The target is a VapC-family toxin from a bacterial type II toxin-antitoxin system.

Target sequence: MLALVDSGAQVGISAVAWYEFSRGPRTPQQLAVARSFFGPEGVASFSEAVAADAAEVFRSLGCPRTRGNDIAIGVTAVHHGALLLTRNMRDFAGIPDLQLLQA

Starting binder, the first parent: QHEDEDEDEDEDEAERAAIAARALPLLLYYLGRLEAVEARAASSSSSSSRRRARRLARAIRRVLLLLFIIYILLSSEGGGALWIRQ

Every structure here is a computed model, and each verdict on binding is read from the predicted complex and how well its interface scores, not from an experiment.

## Variant 1: positions 68 and 73

This variant pairs two substitutions in the binder's helix 2: F to L at position 68 and L to Y at position 73. In the parent, F68 lies against target residues A34, F37 and F38. L73 touches the target's L85 and R87, and its backbone hydrogen-bonds to R87.

The variant ranks far worse, so the parent stays. Neither new side chain is placed with confidence in the model, so the contacts cannot say which change does the harm.

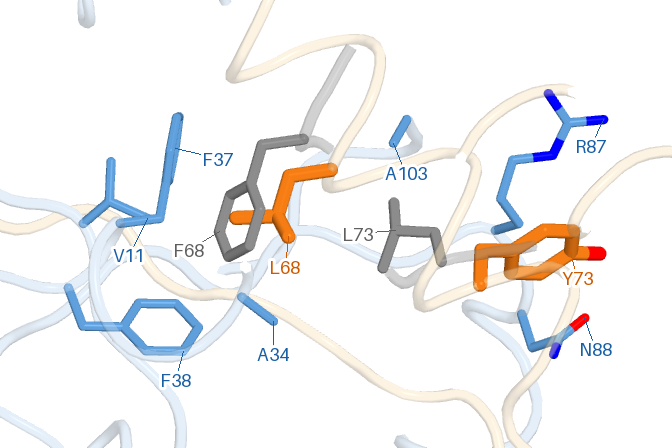
F to L at position 68 and L to Y at position 73, with old side chains in gray, new ones in orange and target residues including A34, F37, F38 and R87 in blue. Each close-up shows one of several predicted models, with close polar atoms joined by dashes; only those that persist from model to model count as bonds in the text.

## Variant 2: positions 71, 73 and 74

Three neighbors near the end of helix 2 change together: Y to F at position 71, L to Y at 73 and L to Y at 74. Y71 rests on the target's F21, L73 on L85 and R87, and L74 on R87.

In silico, this variant underperforms the parent by a wide margin, and the parent is kept. The model again fails to settle on positions for the new side chains, which leaves the cause open.

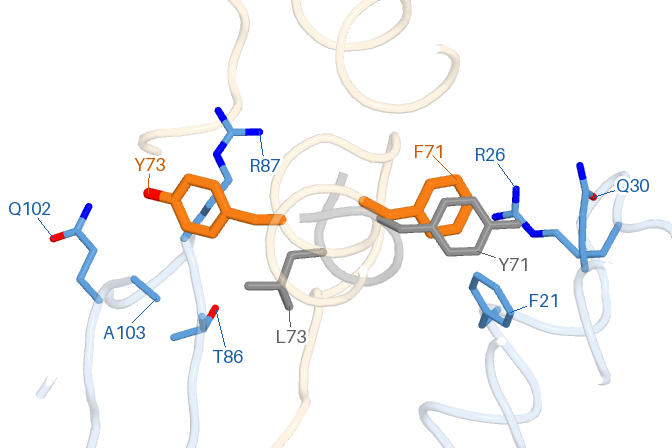
Y to F at position 71 and L to Y at position 73, near target residues F21, R26, Q30 and R87.

## Variant 3: positions 62, 74 and 84

R to W at position 62 and L to V at 74 fall in helix 2, while I to S at 84 falls in the binder's strand. R62 forms a salt bridge with the target's D6 and touches V5. L74 meets R87. I84 sits against L4 and V11, and its backbone pairs with that of L83.

The modelled interface deteriorates sharply, and the parent stands. W62 makes no lasting contact, V74 only grazes R87, and S84 keeps the backbone pairing but loses L4 and V11. A likely contributor is serine, which is small and polar where the target offers leucine and valine.

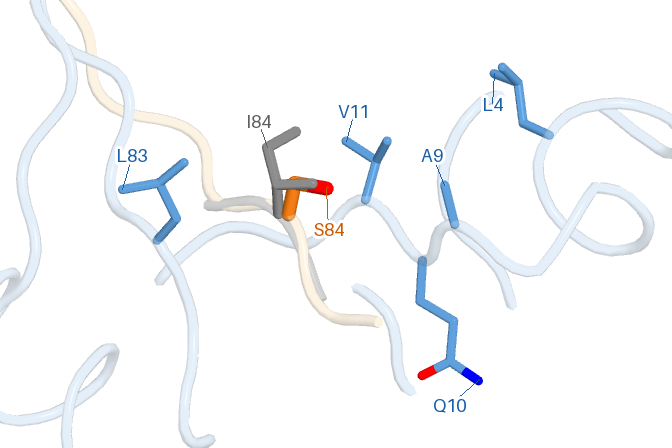
I to S at position 84, beside target residues L4, V11 and L83.

## Variant 4: positions 71, 77 and 82

Here Y becomes F at position 71 in helix 2, E becomes P at 77 in the following loop, and L becomes V at 82 in the strand. Y71 contacts F21, and E77 forms a salt bridge with the target's R23. L82 reaches V11, I13 and F38, with a backbone hydrogen bond to L85.

The variant ranks worse, and the parent is retained. F71 still meets F21, but P77 has no charge to offer R23 and touches E20 instead. V82 keeps its backbone bond and touches L85, yet loses V11, I13 and F38, perhaps because valine is smaller than leucine.

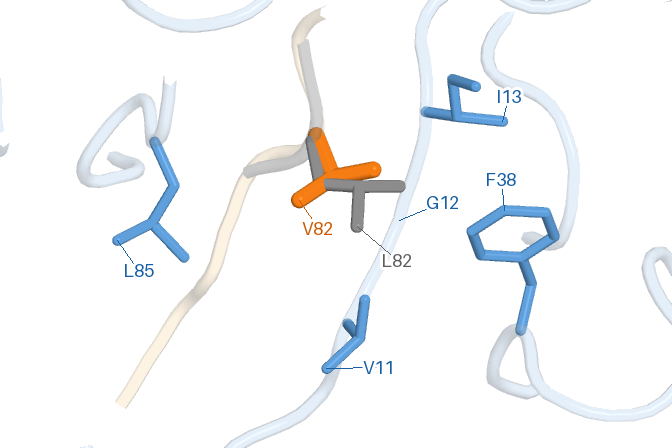
L to V at position 82, near target residues V11, I13, F38 and L85.

## Variant 5: positions 64 and 72

Both substitutions are in helix 2: L to F at position 64, where leucine touches the target's F37, and I to V at position 72, where isoleucine touches F21.

Predicted binding drops heavily, and the parent remains. Yet F64 still meets F37 and V72 still meets F21. Nearby, Y71 and S75 gain hydrogen bonds to R26, while I69 loses L85. These contacts do not account for so large a fall.

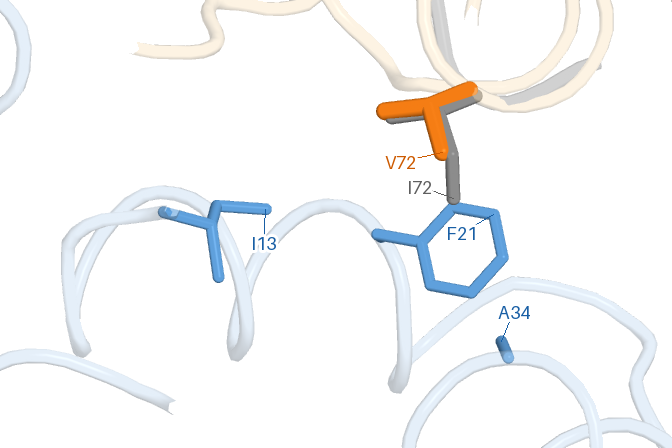
I to V at position 72, near target residues I13, F21 and A34.

## Variant 6: positions 16 and 27

The changes move to helix 1, with R to T at position 16 and L to N at position 27. R16 sits close to the target's R87, a pairing of like charges, and L27 lies against F37.

This variant ranks far lower than the parent, which is kept. T16 removes the like charge but hardly reaches R87, and N27 loses F37 altogether. Polar asparagine is probably a poor partner for that phenylalanine, though the two changes are not separated.

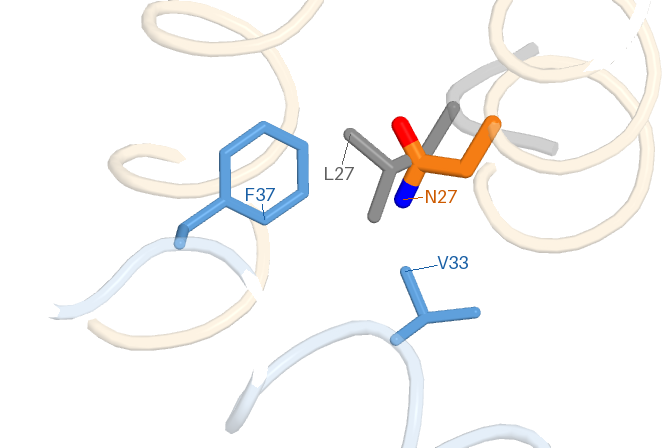
L to N at position 27, near target residues V33 and F37.

## Variant 7: positions 62 and 66

In helix 2, R becomes Q at position 62 and L becomes K at position 66. R62 holds the salt bridge with D6 and touches V5, while L66 has only a faint contact with the target's M1.

The two designs rank about level, so the parent stays in place. Neither Q62 nor K66 keeps a lasting contact, and the salt bridge is gone. That bridge may add little to the prediction, although one change could be masking the other.

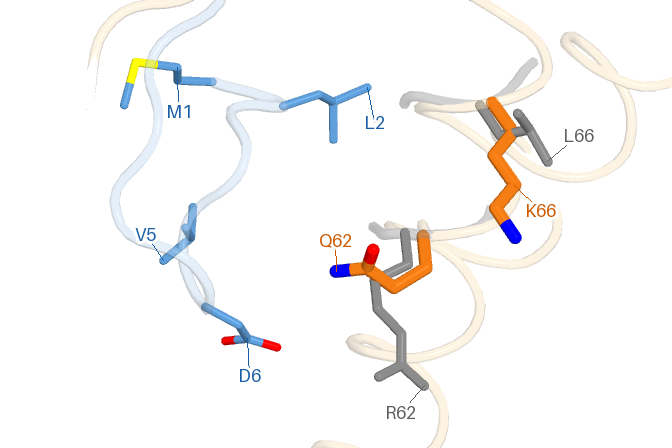
R to Q at position 62 and L to K at position 66, near target residues M1, V5 and D6.

## Variant 8: positions 82 and 85

Two strand residues change: L to V at position 82 and R to L at position 85. L82 touches V11, I13 and F38. R85 forms a salt bridge with the target's E41, a hydrogen bond to H80 and a backbone pairing with Q10.

The modelled interface gets worse, and the parent is not replaced. V82 keeps I13 and F38 and adds L85, but loses V11. L85 of the binder keeps the pairing with Q10 and touches A82, but an uncharged leucine cannot replace the salt bridge to E41, which may be part of the cost.

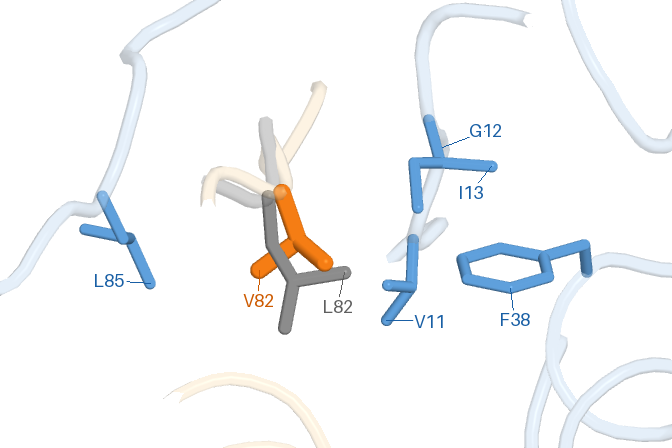
L to V at position 82, near target residues V11, I13, F38 and L85.

## Variant 9: positions 64 and 68

In helix 2, L becomes R at position 64, where it faces F37, and F becomes Y at position 68, where it touches A34, F37 and F38.

This variant is predicted to diminish binding greatly, and the parent stays. R64 scarcely meets F37. Y68 touches V33, A34 and F37 and hydrogen-bonds to S36, but loses F38. In helix 1, L24 and L27 lose their contacts with Q30 and F37. A charged arginine beside phenylalanine is a plausible part of the problem.

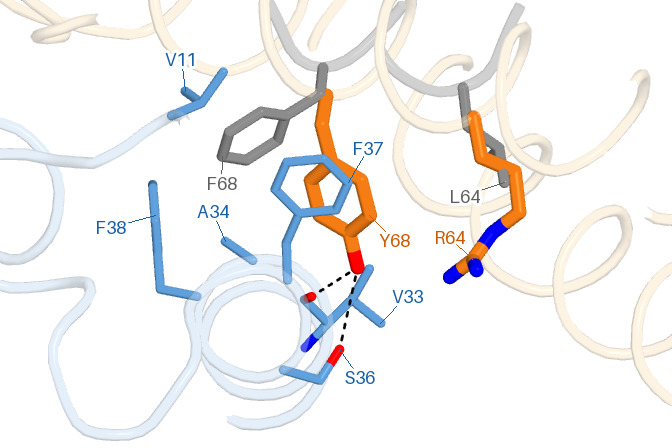
L to R at position 64 and F to Y at position 68, near target residues A34, S36, F37 and F38.

## Variant 10: positions 72, 79 and 82

I to M at position 72 is in helix 2, G to R at 79 in the loop, and L to W at 82 in the strand. I72 touches F21, G79 makes slight contact with R87 and N88, and L82 reaches V11, I13 and F38.

The parent outperforms this variant by a wide margin and is kept. None of the three new side chains has a trustworthy position in the model, so the fall cannot be assigned to any one of them.

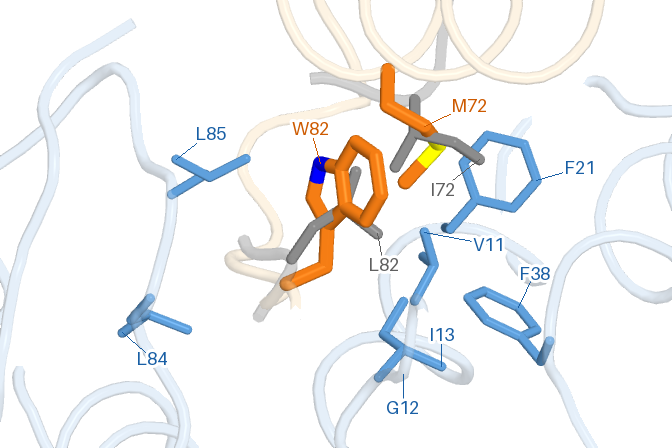
I to M at position 72 and L to W at position 82, near target residues V11, I13, F21 and F38.

## Variant 11: positions 41 and 71

A to I at position 41 sits in helix 1, away from the target. Y to W at position 71 is in helix 2, where tyrosine touches F21.

This variant outperforms the parent in silico and becomes the new parent, so I41 and W71 are carried forward. W71 now meets Q30 and A34 as well as F21, while I41 still touches nothing on the target. Tryptophan's larger aromatic side chain is the likelier source of the gain, but the pair is never split.

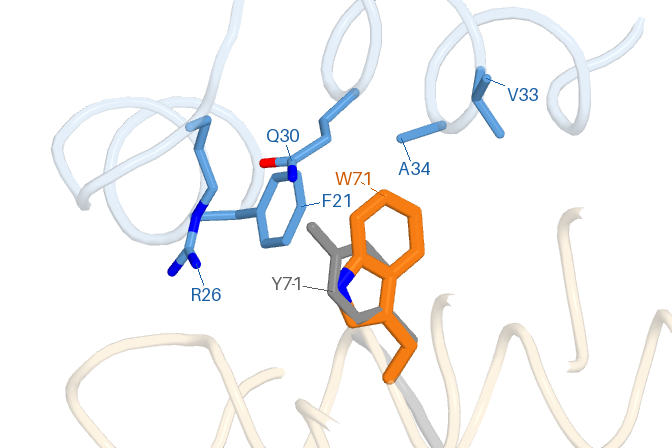
Y to W at position 71, near target residues F21, Q30 and A34.

## Variant 12: positions 66 and 83

L becomes M at position 66 in helix 2, and W becomes F at position 83 in the strand. L66 touches M1. W83 has a broad set of contacts, including I13, A44, H80 and L84, and its backbone pairs with G12.

The ranking is essentially unchanged, and the parent stays. M66 touches the target only lightly. F83 loses H80 but keeps its other contacts and the backbone pairing, perhaps because it is also a large aromatic residue.

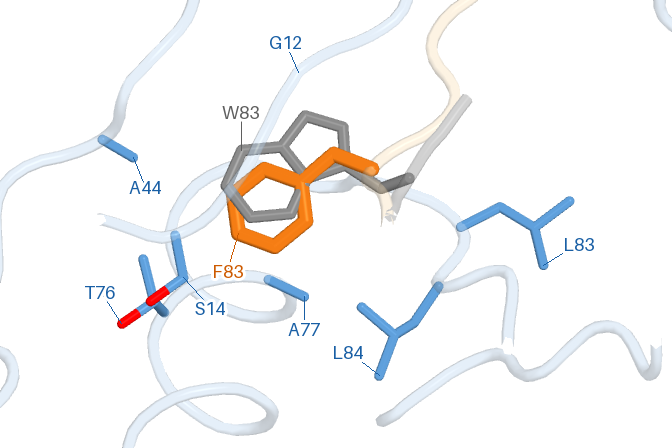
W to F at position 83, near target residues G12, S14, A44, T76, A77 and L84.

## Variant 13: positions 68, 73 and 75

Three helix 2 residues change: F to L at position 68, L to Y at 73 and S to A at 75. F68 now touches V11, A34, F37 and F38, L73 touches R87, and S75 meets F21 while its backbone hydrogen-bonds to R26.

The variant ranks far worse, and the parent holds. L68 keeps only F37, Y73 touches T86 and R87, and A75 keeps both of its predecessor's contacts. R16 and L74 lose R87. The contacts do not single out a cause.

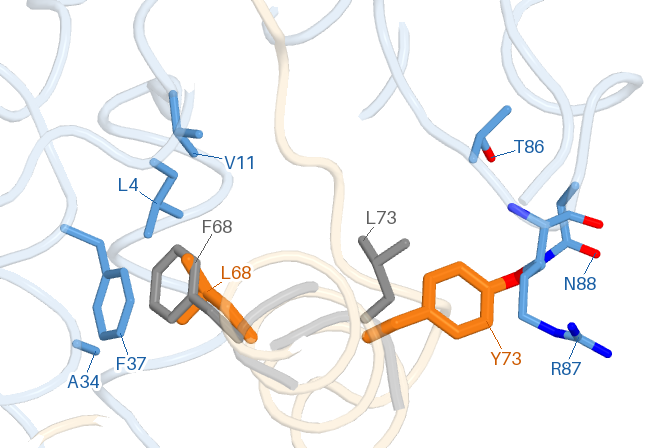
F to L at position 68 and L to Y at position 73, near target residues V11, A34, F37, T86 and R87.

## Variant 14: positions 68 and 84

F becomes Y at position 68 in helix 2, and I becomes L at position 84 in the strand. F68 touches V11, A34, F37 and F38. I84 touches A9, V11 and L85 and pairs through its backbone with L83.

This variant ranks lower, leaving the parent in place. Y68 keeps all four contacts, and its side chain adds a hydrogen bond to the backbone of A34. L84 exchanges A9 for L4 and keeps the rest. The local contacts look sound, so they do not explain the decline.

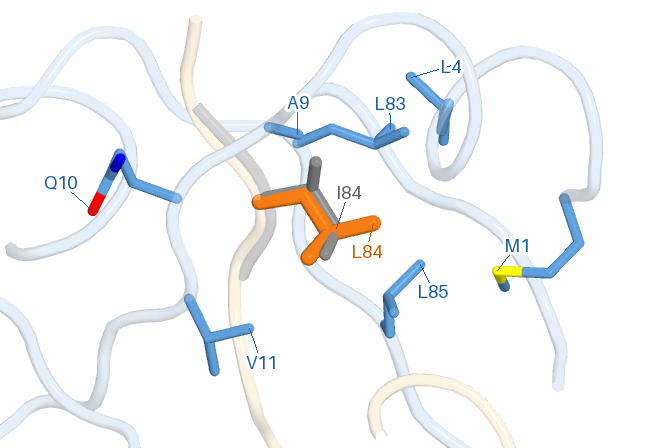
I to L at position 84, near target residues L4, A9, V11, L83 and L85.

## Variant 15: positions 16, 24 and 85

In helix 1, R becomes Y at position 16 and L becomes M at position 24; in the strand, R becomes N at position 85. R16 lies against R87 despite the like charge, L24 touches Q30, and R85 forms a salt bridge with E41 and a backbone pairing with Q10.

The modelled interface deteriorates, and the parent is kept. Y16 still meets R87 and M24 still meets Q30. N85 keeps only the backbone pairing, since neutral asparagine cannot form the salt bridge with E41, a possible reason for the loss.

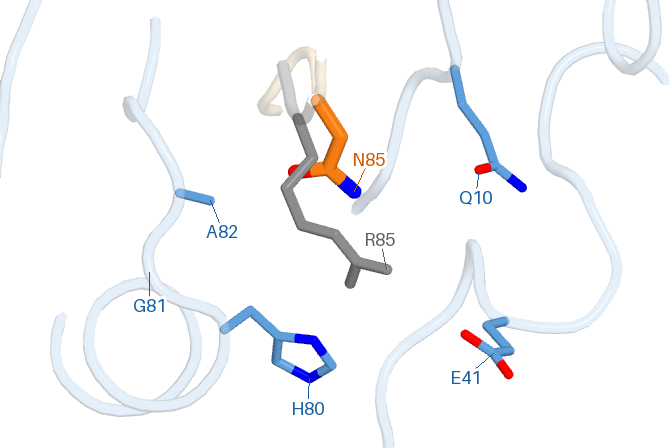
R to N at position 85, near target residues Q10, E41, H80 and A82.

## Variant 16: positions 28, 77 and 82

This variant combines L to K at position 28 in helix 1, E to D at 77 in the loop and L to F at 82 in the strand. L28 touches V33, E77 forms its salt bridge with R23, and L82 reaches V11, I13 and F38.

Predicted binding falls a long way, so the parent remains. D77 preserves the salt bridge. F82 keeps V11 and I13 and gains L85, but loses F38. K28 makes only weak contact with Q29 and V33, and a charged lysine is probably unwelcome beside valine.

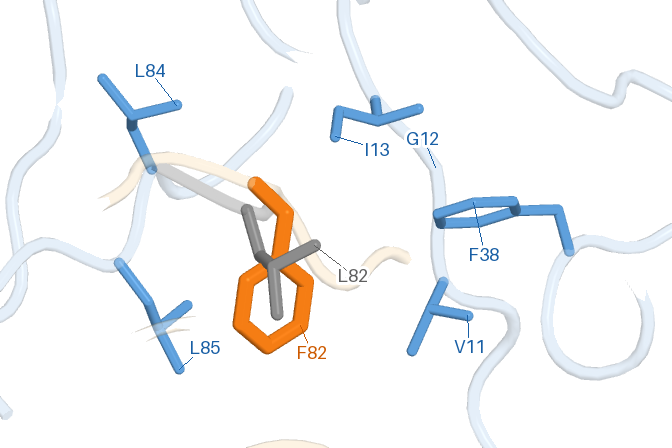
L to F at position 82, near target residues V11, I13, F38 and L85.

## Variant 17: positions 64 and 76

L becomes Y at position 64 in helix 2, where it touches F37, and S becomes V at position 76 in the loop, where it touches F21.

The variant underperforms badly in silico, and the parent stands. Y64 still meets F37, and V76 meets both F21 and E20. Elsewhere, E77 loses its salt bridge with R23, and F68 loses V11. The first of these removes a favorable charge pairing and may contribute, but the edited positions themselves offer no explanation.

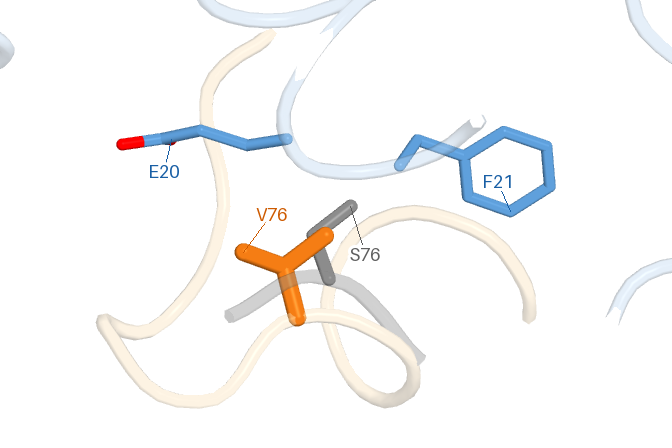
S to V at position 76, near target residues E20 and F21.

## Variant 18: positions 10, 71 and 82

D to E at position 10 lies in helix 1, away from the target. W to F at position 71 is in helix 2, where tryptophan touches F21, Q30 and A34. L to V at 82 is in the strand, where leucine touches V11, I13 and F38.

This variant ranks far worse, and the parent is retained. F71 keeps only F21, V82 keeps only its backbone bond to L85, and E10 still touches nothing. Two smaller side chains covering less of the target is the simplest reading.

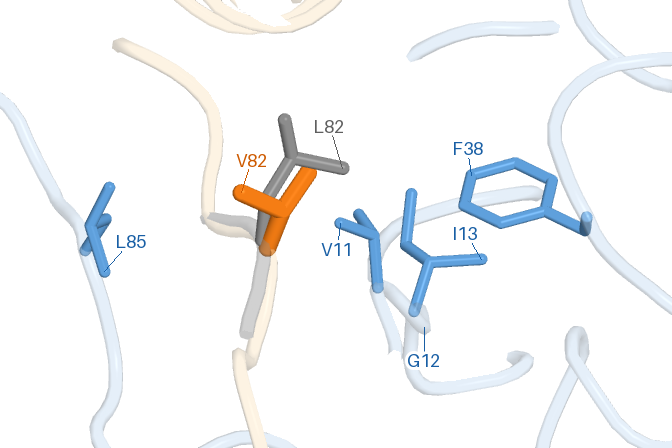
L to V at position 82, near target residues V11, I13, F38 and L85.

## Variant 19: positions 24, 68 and 72

L becomes F at position 24 in helix 1, while F becomes L at 68 and I becomes M at 72 in helix 2. L24 touches Q30, F68 touches V11, A34, F37 and F38, and I72 touches F21.

The modelled interface improves, and all three substitutions are carried forward. F24 meets Q29, Q30 and V33, and M72 meets W18, F21, A34 and F38, while L68 keeps only F37. The larger phenylalanine and longer methionine may more than repay what position 68 gives up, though the three are not tested apart.

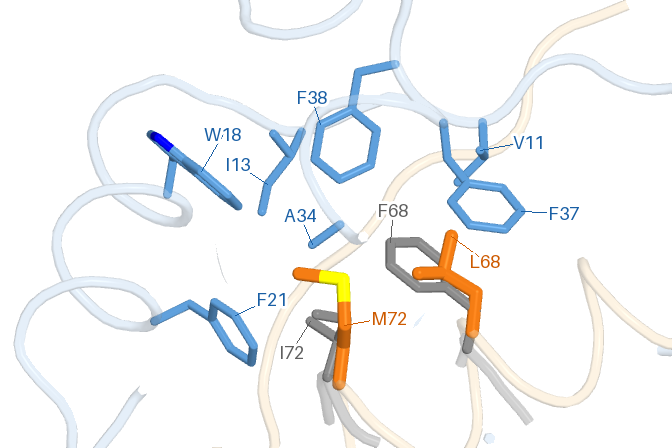
F to L at position 68 and I to M at position 72, near target residues V11, W18, F21, A34, F37 and F38.

## The overall best

This last variant is the best of the series. It differs from the starting binder by F24, I41, L68, W71 and M72, and it ranks better in the predictions. Whether it binds in reality is unknown.

Final design: QHEDEDEDEDEDEAERAAIAARAFPLLLYYLGRLEAVEARIASSSSSSSRRRARRLARAIRRVLLLLLIIWMLLSSEGGGALWIRQ

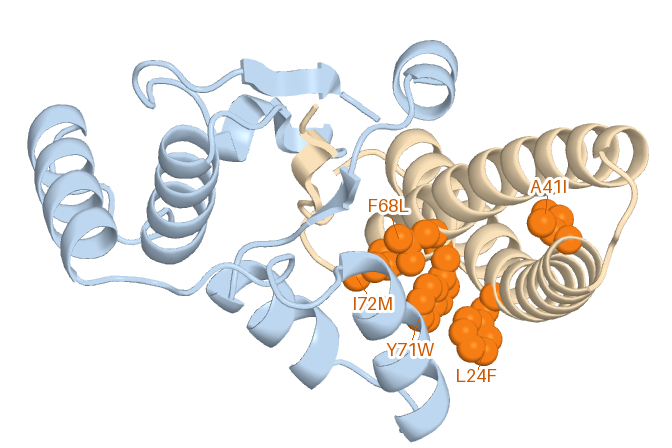
The whole final complex, with the target in pale blue, the binder in pale orange and the side chains that differ from the start as orange spheres.

## What this target wants from a binder

The predictions favor a broad, greasy helical face against the target's F21, V33, A34, F37 and F38. At position 71, tryptophan looks best: both designs that rank better carry it, and every variant with phenylalanine there ranks lower, though always alongside other changes. Phenylalanine at 24 and methionine at 72 suit the final combination. Position 68 depends on its surroundings, since leucine appears in both losing and winning sets.

Leucine is the safest choice at 64, 73 and 82. Every replacement tried at these positions ranks lower, including larger aromatics, but none is tested alone. Keeping 27 and 28 greasy is also sensible, as the variants with asparagine or lysine there fall far behind.

The binder's strand supplies backbone hydrogen bonds to Q10, G12, L83 and L85. These persist in several losing variants, so they do not suffice without suitable side chains. Isoleucine is the best choice seen at 84, and a large aromatic is favored at 83, where tryptophan and phenylalanine rank about equally. Arginine at 85 is worth keeping, with the caution that its salt bridge to E41 is absent from the final model.

Positions 62 and 66 look tolerant and may be the freest to change. R16 sits near the like-charged R87, but neither replacement tried there comes with a gain. Above all, the predictions advise against placing polar or charged side chains beside F37 and V33, or trimming the side chains that cover F21, A34 and F38.